# Editing a minibinder against thymidylate kinase

The target is thymidylate kinase from Hyphomicrobiales.

Target sequence: MTDRVIALDGHDGAGKTTLARLLADSVGAQYLRPFGNSHGAALMLAYNSGDSEGVLNAGLRGIAEALDRAAGRPVVLDRGWLTIATLVPADFFRARWRLWTPTALLWCDLPTTLQRLAQRKDEKPEATAWHEDFLVRYKDRRLLCEGPTIRTDMNDLNHCLDKLRSYFGEIGRGS

Starting binder, the first baseline: GKLSYRYLFDKADLSPDEERAAEAIVEYFNAYRPVGPSKEESKELVERVAEAKSLQEQAEIVEEALEEARRKRGQ

Here is the predicted structure of the unmutated complex.
């Protein structure tokens, strides 16, 4: 019996945490955040220092530790390797990255991103260009991803969850 | 644009230990103004932080690096 892993990835405001928790509950999987810990801090330091090797190392350690913590049980990861792919040059990532997980990209357009983030009261807003840059990065890097892109700006919550459940079922059949 | 703790942690409210660690990282970069630490200067710190087993240990590691940075840069 092979345990299933799915990562839900995407830029801020795409609905990752909401859908990851709902999916995990729906399929009886664990919910884990590979970068919501010291690995996230290491990732932040490396990226902000311009250290692409450090970004890959922190990313690898964070995902590997989350998978180890899952202990072979089904798991939904809130962010995964696609996040790391957006933090380094694409060719650098492709040449060096080796720890893949099935991944769905949650994506919404810039106006929706800005609208959703404006509703968060306790966060310092980032410049519009910063958000646009990451959306462009995700659009480019999704070409590395064999899983679906889920348009959370064009589909309601239940539709998005149904697509994610279907994909999760495919992962189980193909392993 | 710099990456923030909130972006990676994907939550609005940080615990006191998380806030301590995040603030230490911000201050570490400030000690190297105007451009921040070089990759070489921060490489060991990145590795030590990645191996930390708790948020308290992470904060202590970064705070130690911060104090060393301030000493070397006359701050």
């Amino acid at each position: 019996m092979t345990d299933r892993v799915i990562a839900l990835d995407g830029h801020d405001g795409a609905g990752k945490t909401t859908l990851a928790r709902l999916l995990a509950d729906s399929v009886g999987a664990q919910y884990l955040r590979p970068f919501g810990n010291s690995h996230g801090a290491a990732l932040m330091l490396a990226y902000n220092s311009g250290d692409s090797e450090g970004v890959l190392n922190a990313g690898l350690r964070g995902i590997a530790e989350a998978l180890d913590r899952a202990a072979g049980r089904p798991v939904v990861l809130d962010r995964g390797w696609l996040t790391i792919a957006t933090l380094v040059p694409a060719d650098f990532f492709r040449a060096r990255w080796r720890l893949w997980t099935p991944t769905a990209l949650l994506w919404c357009d810039l106006p929706t991103t800005l609208q959703r983030l404006a509703q968060r009261k306790d966060e310092k807003p980032e410049a519009t260009a910063w958000h646009e840059d990451f959306l462009v990065r995700y659009k480019d890097r999704r070409l590395l991803c064999e899983g679906p892109t889920i348009r959370t700006d064009m589909n309601d919550l239940n539709h998005c969850l149904d697509k994610l459940r279907s994909y999760f079922g495919e992962i189980g059949r193909g392993s | 644009g710099k990456l923030s703790y909130r972006y990676l942690f994907d939550k609005a409210d940080l615990s006191p230990d998380e806030e301590r660690a995040a603030e230490a990282i911000v201050e570490y970069f400030n000690a190297y103004r105007p451009v921040g630490p070089s990759k070489e200067e921060s490489k060991e710190l990145v590795e030590r932080v990645a191996e930390a087993k708790s948020l308290q240990e992470q904060a202590e590691i970064v705070e130690e690096a911060l104090e060393e940075a301030r000493r070397k840069r006359g701050q």

All structures and binding effects described here are predicted by computation, and none has been measured.

1. What happens when the binder has asparagine in place of Asp10, methionine in place of Arg33 and threonine in place of Ser54? Predicted affinity falls, and the baseline stays. Only Asp10 has steady target contacts, hydrogen-bonding to Thr17 near the like-charged Asp12 and Asp78. Removing its charge might ease repulsion, but the mutant cannot be placed reliably on the target, leaving the loss unexplained.

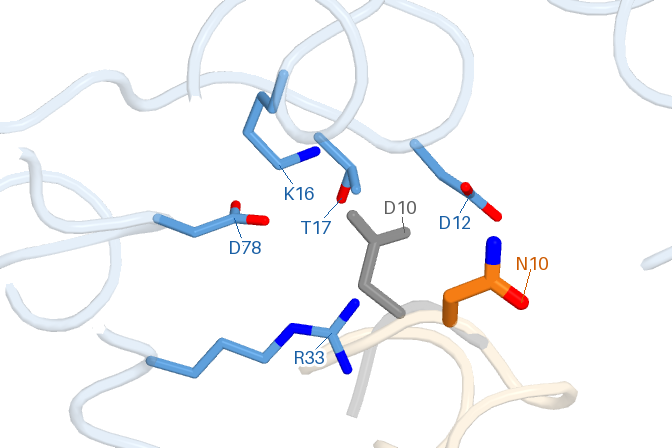
Asparagine (orange) in place of binder Asp10 (gray), with target residues including Asp12, Thr17 and Asp78 (blue). In every panel, a dashed line is a polar contact in that particular model; a bond that most other predictions lack is treated as absent in the text.

2. How does the binder fare with glycine in place of Ser4, threonine in place of Ser54 and lysine in place of Glu63? It is inferior by the score, so the edits are dropped. Ser4 only grazes target Met44, and the other two have no lasting contact. Glycine may loosen the loop, though no dependable model of the mutant complex confirms this.

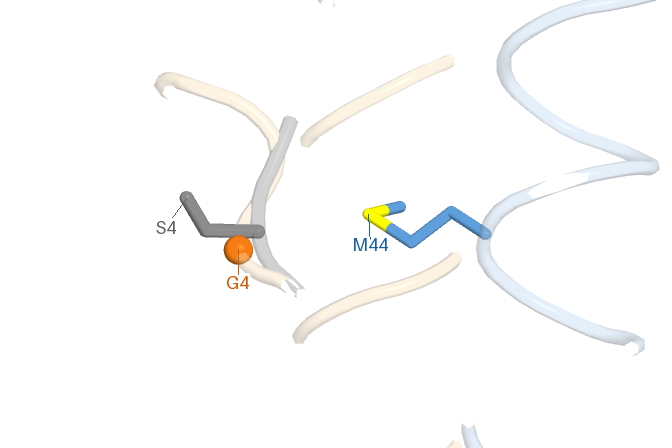
Glycine in place of binder Ser4, with target Met44.

3. What follows from lysine in place of Asp10, proline in place of Lys11 and lysine in place of Gly36? The predicted effect is negative, and the baseline stands. Binder Asp10 lies near acidic target residues and Lys11 near target Arg33, while binder Gly36 has no steady partner. Although the edits remove these like-charge pairings, proline could distort the loop; the mutant's position is too uncertain to tell.

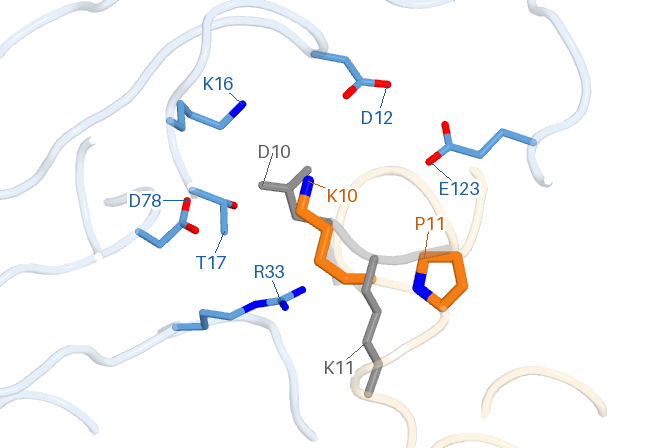
Lysine and proline in place of binder Asp10 and Lys11, with target Asp12, Arg33 and Asp78.

4. What about leucine in place of Phe9, phenylalanine in place of Val49 and tyrosine in place of Ala52? Predicted affinity falls, and none is kept. Binder Phe9 rests against target Gly36 and Asn37, and Val49 against Ala41, Ala42 and Leu45, while the Ala52 backbone hydrogen-bonds to target Ser38. The new rings may crowd the target helix, but the mutant has no trustworthy pose to show it.

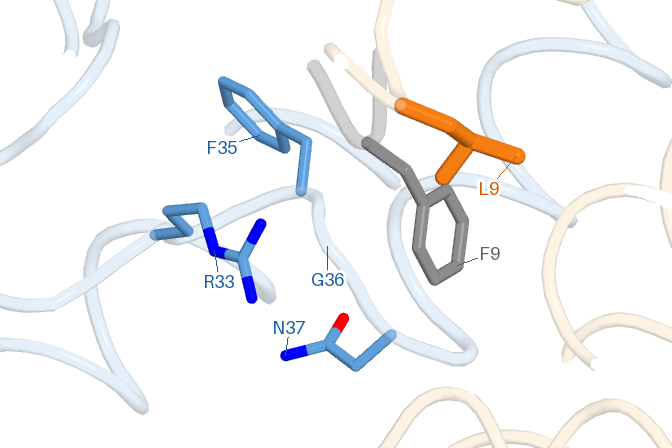
Leucine in place of binder Phe9, with target Arg33, Phe35, Gly36 and Asn37.

5. How does a mutant with methionine in place of Leu3, alanine in place of Tyr7 and aspartate in place of Glu47 compare? Predicted affinity is about unchanged, and the baseline is retained. Met3 keeps leucine's contacts with target Tyr47, Asn48 and Leu87, as suits another flexible hydrophobic residue. Ala7 still meets target Trp130 but gives up His11, Asp12 and Arg79, and Asp47 loses a faint touch on target Arg61. New contacts, including a hydrogen bond from binder Ser4 to target Glu126, may compensate.

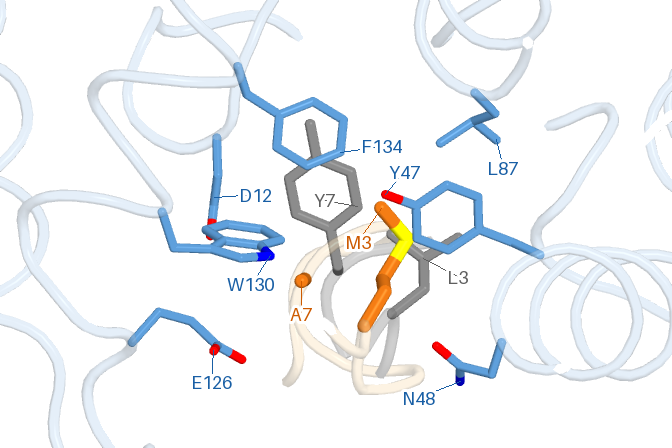
Alanine and methionine in place of binder Tyr7 and Leu3, with target Tyr47, Leu87 and Trp130.

6. What comes of phenylalanine in place of Leu3, isoleucine in place of Phe29 and arginine in place of Gln58? By the score, this mutant is inferior, and it is set aside. In the baseline, Leu3 lies against target Tyr47 and Leu87, Phe29 against Leu45 and Asn48, and Gln58 against Ser38 and Ala41. With all three changed and the new arrangement uncertain, no single edit can be blamed.

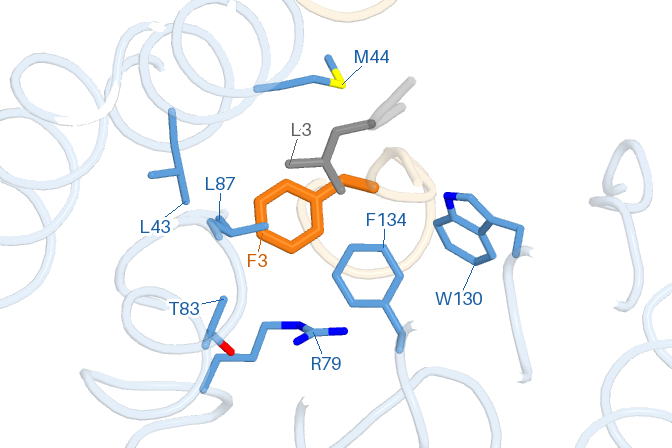
Phenylalanine in place of binder Leu3, with target Met44, Leu87, Trp130 and Phe134.

7. And if phenylalanine in place of Leu3 comes with methionine in place of Phe9 and isoleucine in place of Ala50? The predicted effect is again negative, leaving the baseline as it is. Leu3 and Phe9 are contact residues in the binder's N-terminal loop, and Ala50, on its second helix, touches target Arg61. The mutant's contacts cannot be established, and the ring at position 3 is only one suspect.

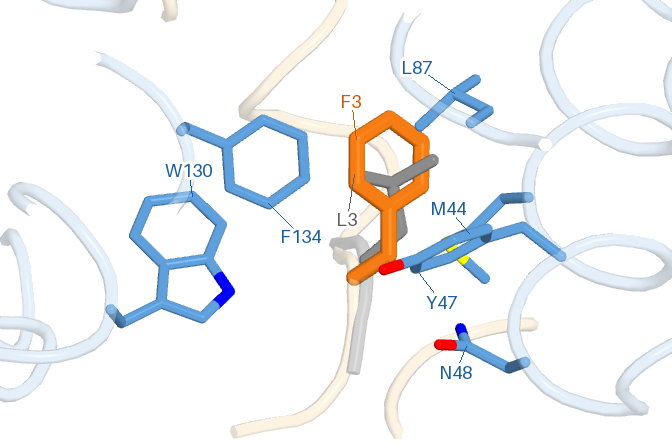
Phenylalanine in place of binder Leu3, with target Tyr47, Asn48 and Leu87.

8. What is the effect of aspartate in place of Lys2, phenylalanine in place of Tyr7 and leucine in place of Asp10? Predicted affinity falls, so the baseline holds. Each original residue makes a hydrogen bond to the target: Lys2 to the Asn48 backbone, Tyr7 to His11 and Asp10 to Thr17. Losing these together may matter, although no reliable structure emerges for the mutant complex.

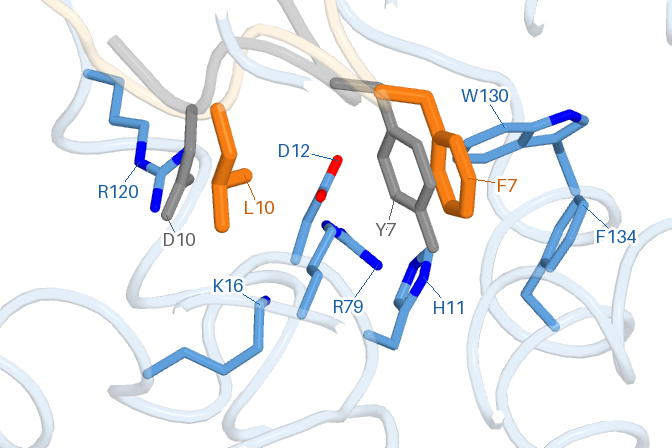
Phenylalanine and leucine in place of binder Tyr7 and Asp10, with target His11, Asp12 and Arg79.

9. How do valine in place of Leu3, valine in place of Tyr7 and glutamine in place of Pro37 affect the binder? Their predicted effect is negative, and they are discarded. Pro37 merely brushes target Ser49, whereas Leu3 reaches target Tyr47 and Leu87, and Tyr7 reaches His11 and Trp130. Short, branched valines may fit this loop poorly, but the mutant's placement is unresolved.

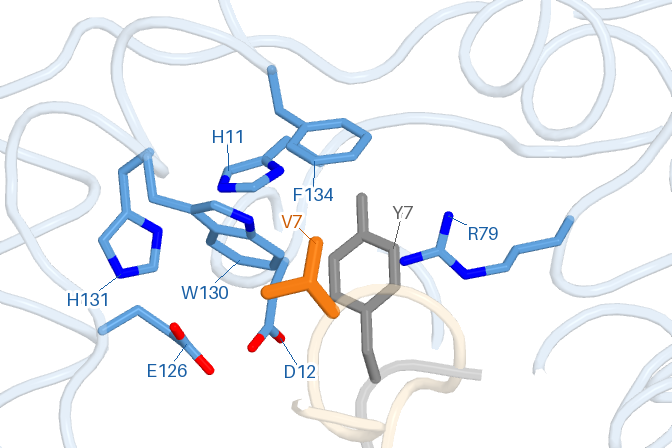
Valine in place of binder Tyr7, with target His11, Asp12, Arg79 and Trp130.

10. What results from tyrosine in place of Leu8, glutamate in place of Lys39 and tyrosine in place of Ala50? The mutant is inferior by the score and goes no further. Binder Leu8 nestles against target Gly40, Leu43 and Met44, Lys39 meets target Asp51, and Ala50 meets target Arg61. The tyrosines could be too bulky, and glutamate could repel Asp51; both ideas are inferences, since the new pose is uncertain.

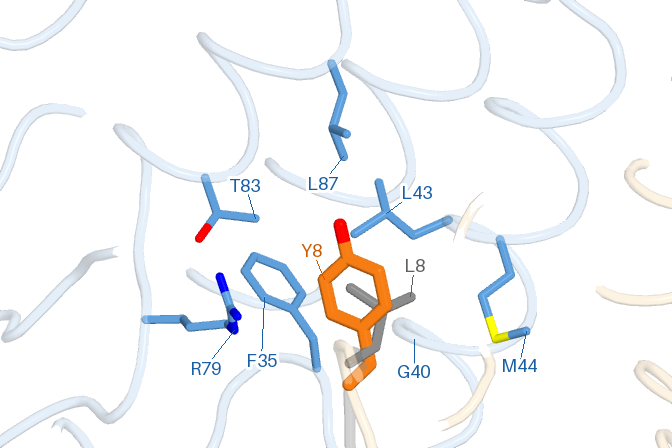
Tyrosine in place of binder Leu8, with target Phe35, Gly40, Leu43 and Met44.

11. Suppose the binder has leucine in place of Tyr5, phenylalanine in place of Leu8 and tyrosine in place of Ala50: what then? Predicted affinity falls, and the baseline remains. Tyr5 normally covers target Ala41 and Met44. This mutant also lacks a clear binding mode, and it shares rings at positions 8 and 50 with the previous one, suggesting limited room at one or both.

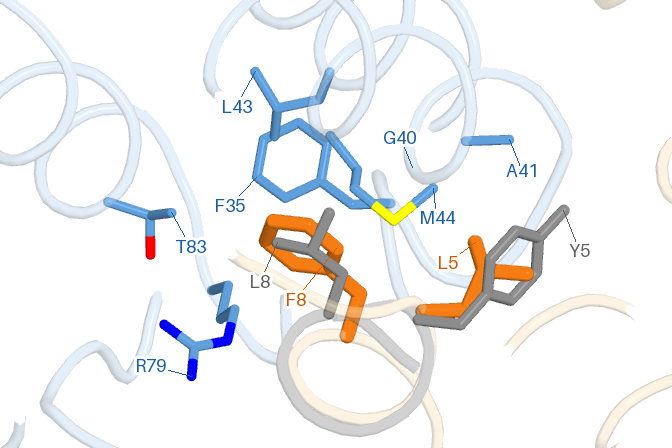
Phenylalanine and leucine in place of binder Leu8 and Tyr5, with target Ala41, Leu43 and Met44.

12. Where do histidine in place of Leu8, asparagine in place of Glu47 and leucine in place of Ala50 lead? The predicted effect is negative, so none carries forward. Binder Glu47 and Ala50 both border target Arg61. Polar histidine may suit the greasy target Leu43 and Met44 less than leucine does, though the mutant's contacts are unknown.

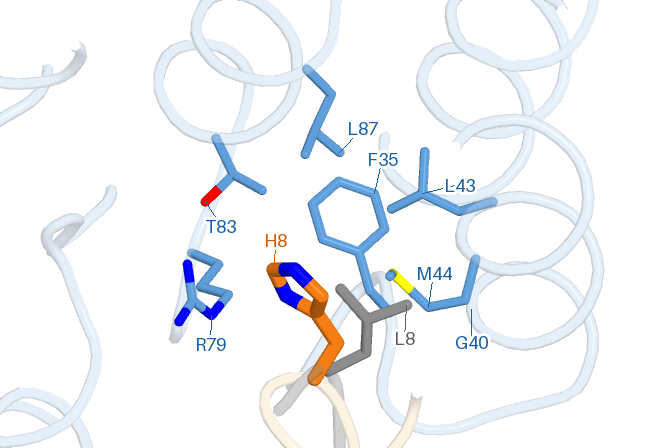
Histidine in place of binder Leu8, with target Phe35, Leu43 and Met44.

13. What do asparagine in place of Leu3, phenylalanine in place of Val49 and threonine in place of Gln58 do? They make the binder inferior by the score, and the starting design remains the baseline. Asparagine is a poor chemical match for leucine's hydrophobic partners, target Tyr47 and Leu87, and the other edits could disturb packing around target Ala41. Without a dependable pose, the cause stays open.

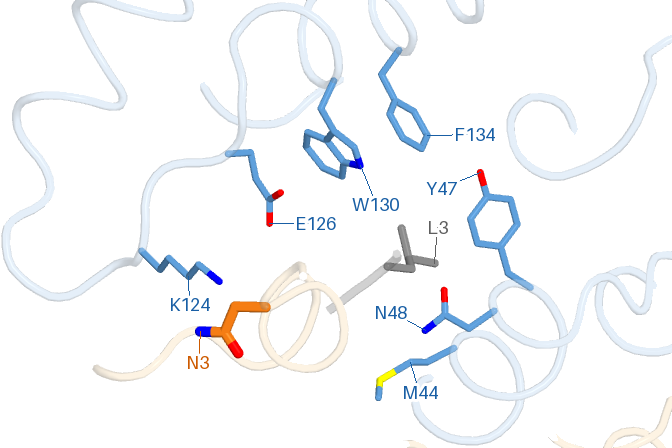
Asparagine in place of binder Leu3, overlaid on the earlier design's pose, with target Met44, Tyr47 and Asn48.

14. How does the binder respond to tyrosine in place of Leu3, asparagine in place of Asp10 and proline in place of Gln56? Predicted affinity rises sharply, and this mutant becomes the baseline. The binder shifts: Tyr3 only grazes target Asn48, and Pro56 has no steady contact. Neutral Asn10 lies against target Arg120, without aspartate's like-charge encounters with target Asp12 and Asp78. The backbone of binder Lys11 gains a hydrogen bond to target Glu123, while Lys2 and Tyr7 lose theirs to target Asn48 and His11. Relieved repulsion may help, but Asn10 also appears in mutant 1, so the gain belongs to the combination.

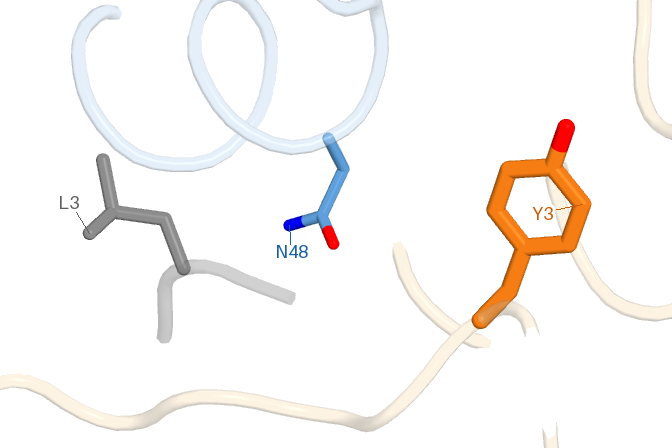
Tyrosine in place of binder Leu3, with target Asn48 and the earlier binder overlaid on the mutant's pose.

15. What happens with isoleucine in place of Phe9, isoleucine in place of Ala22 and alanine in place of Pro34? The predicted effect is strongly positive, and all three join the baseline. The binder moves again. Where Phe9 lies against target Arg33 and Phe35, Ile9 sits on Gly36 and Gly40, whose lack of side chains allows a close approach. Position 22 trades packing on target Met44 for a light touch on Ala41, and position 34 still has no steady partner. Binder Tyr7 regains its hydrogen bond to target His11 and packs against Arg79, and the Leu8 backbone bonds to target Arg33, although Lys11 releases target Glu123. A better-seated loop may explain the gain, but no edit is isolated.

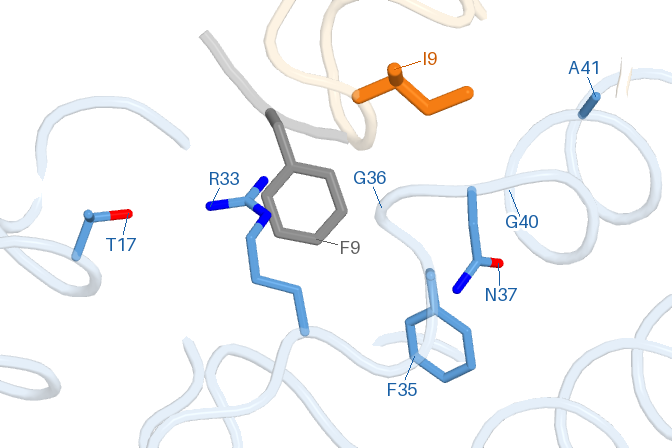
Isoleucine in place of binder Phe9, with target Arg33, Phe35, Gly36 and Gly40.

16. What follows from isoleucine in place of Tyr7, glutamine in place of Leu8 and tyrosine in place of Ile25? Predicted affinity falls steeply, and the baseline is kept. In an altered pose, position 7 leaves target His11, Asp12, Arg79, Trp130 and Phe134 for Phe35 and Leu43. Polar Gln8 makes only glancing contacts, losing leucine's packing and its backbone bond to target Arg33. Tyr25 presses on target Ala41 and Ala42, where isoleucine only skims that helix, and binder Lys43 loses its salt bridge to target Glu53. Unseating the loop plausibly outweighs the new packing.

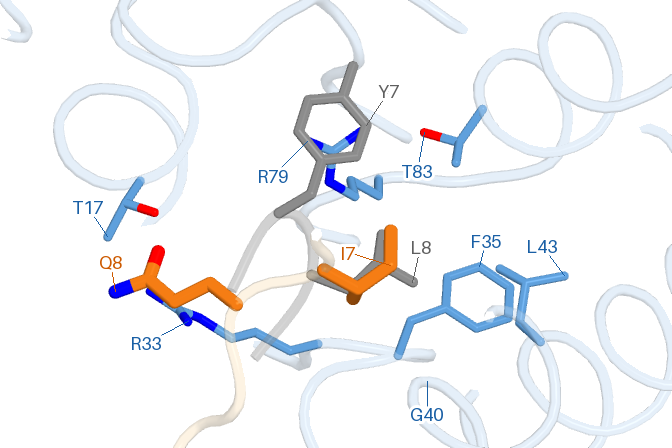
Isoleucine and glutamine in place of binder Tyr7 and Leu8, with target Arg33, Phe35, Leu43 and Arg79.

The best design is mutant 15, far superior to the start by the score and with a confidently predicted interface. It carries Tyr3, Ile9, Asn10, Ile22, Ala34 and Pro56.

Final sequence: GKYSYRYLINKADLSPDEERAIEAIVEYFNAYRAVGPSKEESKELVERVAEAKSLPEQAEIVEEALEEARRKRGQ

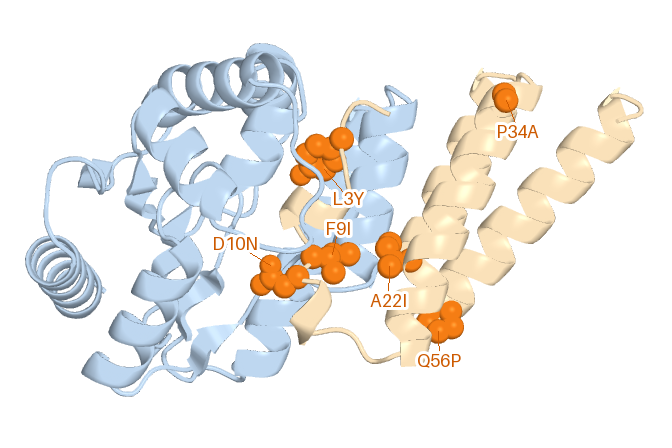
The whole final complex, with the target pale blue, the binder pale orange and side chains that differ from the start as orange spheres.

The predictions favor a binder whose N-terminal loop supplies aromatic and aliphatic side chains. In the final complex, Tyr3 lies among target Met44, Tyr47, Leu87 and Phe134. Tyr7 hydrogen-bonds to target His11 and packs against Trp130 and Phe134, although one early mutant tolerates alanine there. Leu8 fits against target Phe35 and Leu43, and Ile9 covers target Gly36 and Gly40. A neutral residue at position 10 accompanies the gains without guaranteeing them.

The binder's helices add hydrophobic packing, with Val26, Phe29, Val46 and Val49 along target Ala42, Met44, Leu45 and Ala46. Polar partners complete the interface: binder Lys43 pairs with target Asp51 and Glu53, Glu51 with target Arg61, and Gln58 with the backbone of target Ser38.

The predictions disfavor mutants with aromatic or polar residues at binder position 8, valine or isoleucine at 7, or bulkier residues at 49 and 50. Because every mutant combines several edits, these are tendencies rather than isolated effects.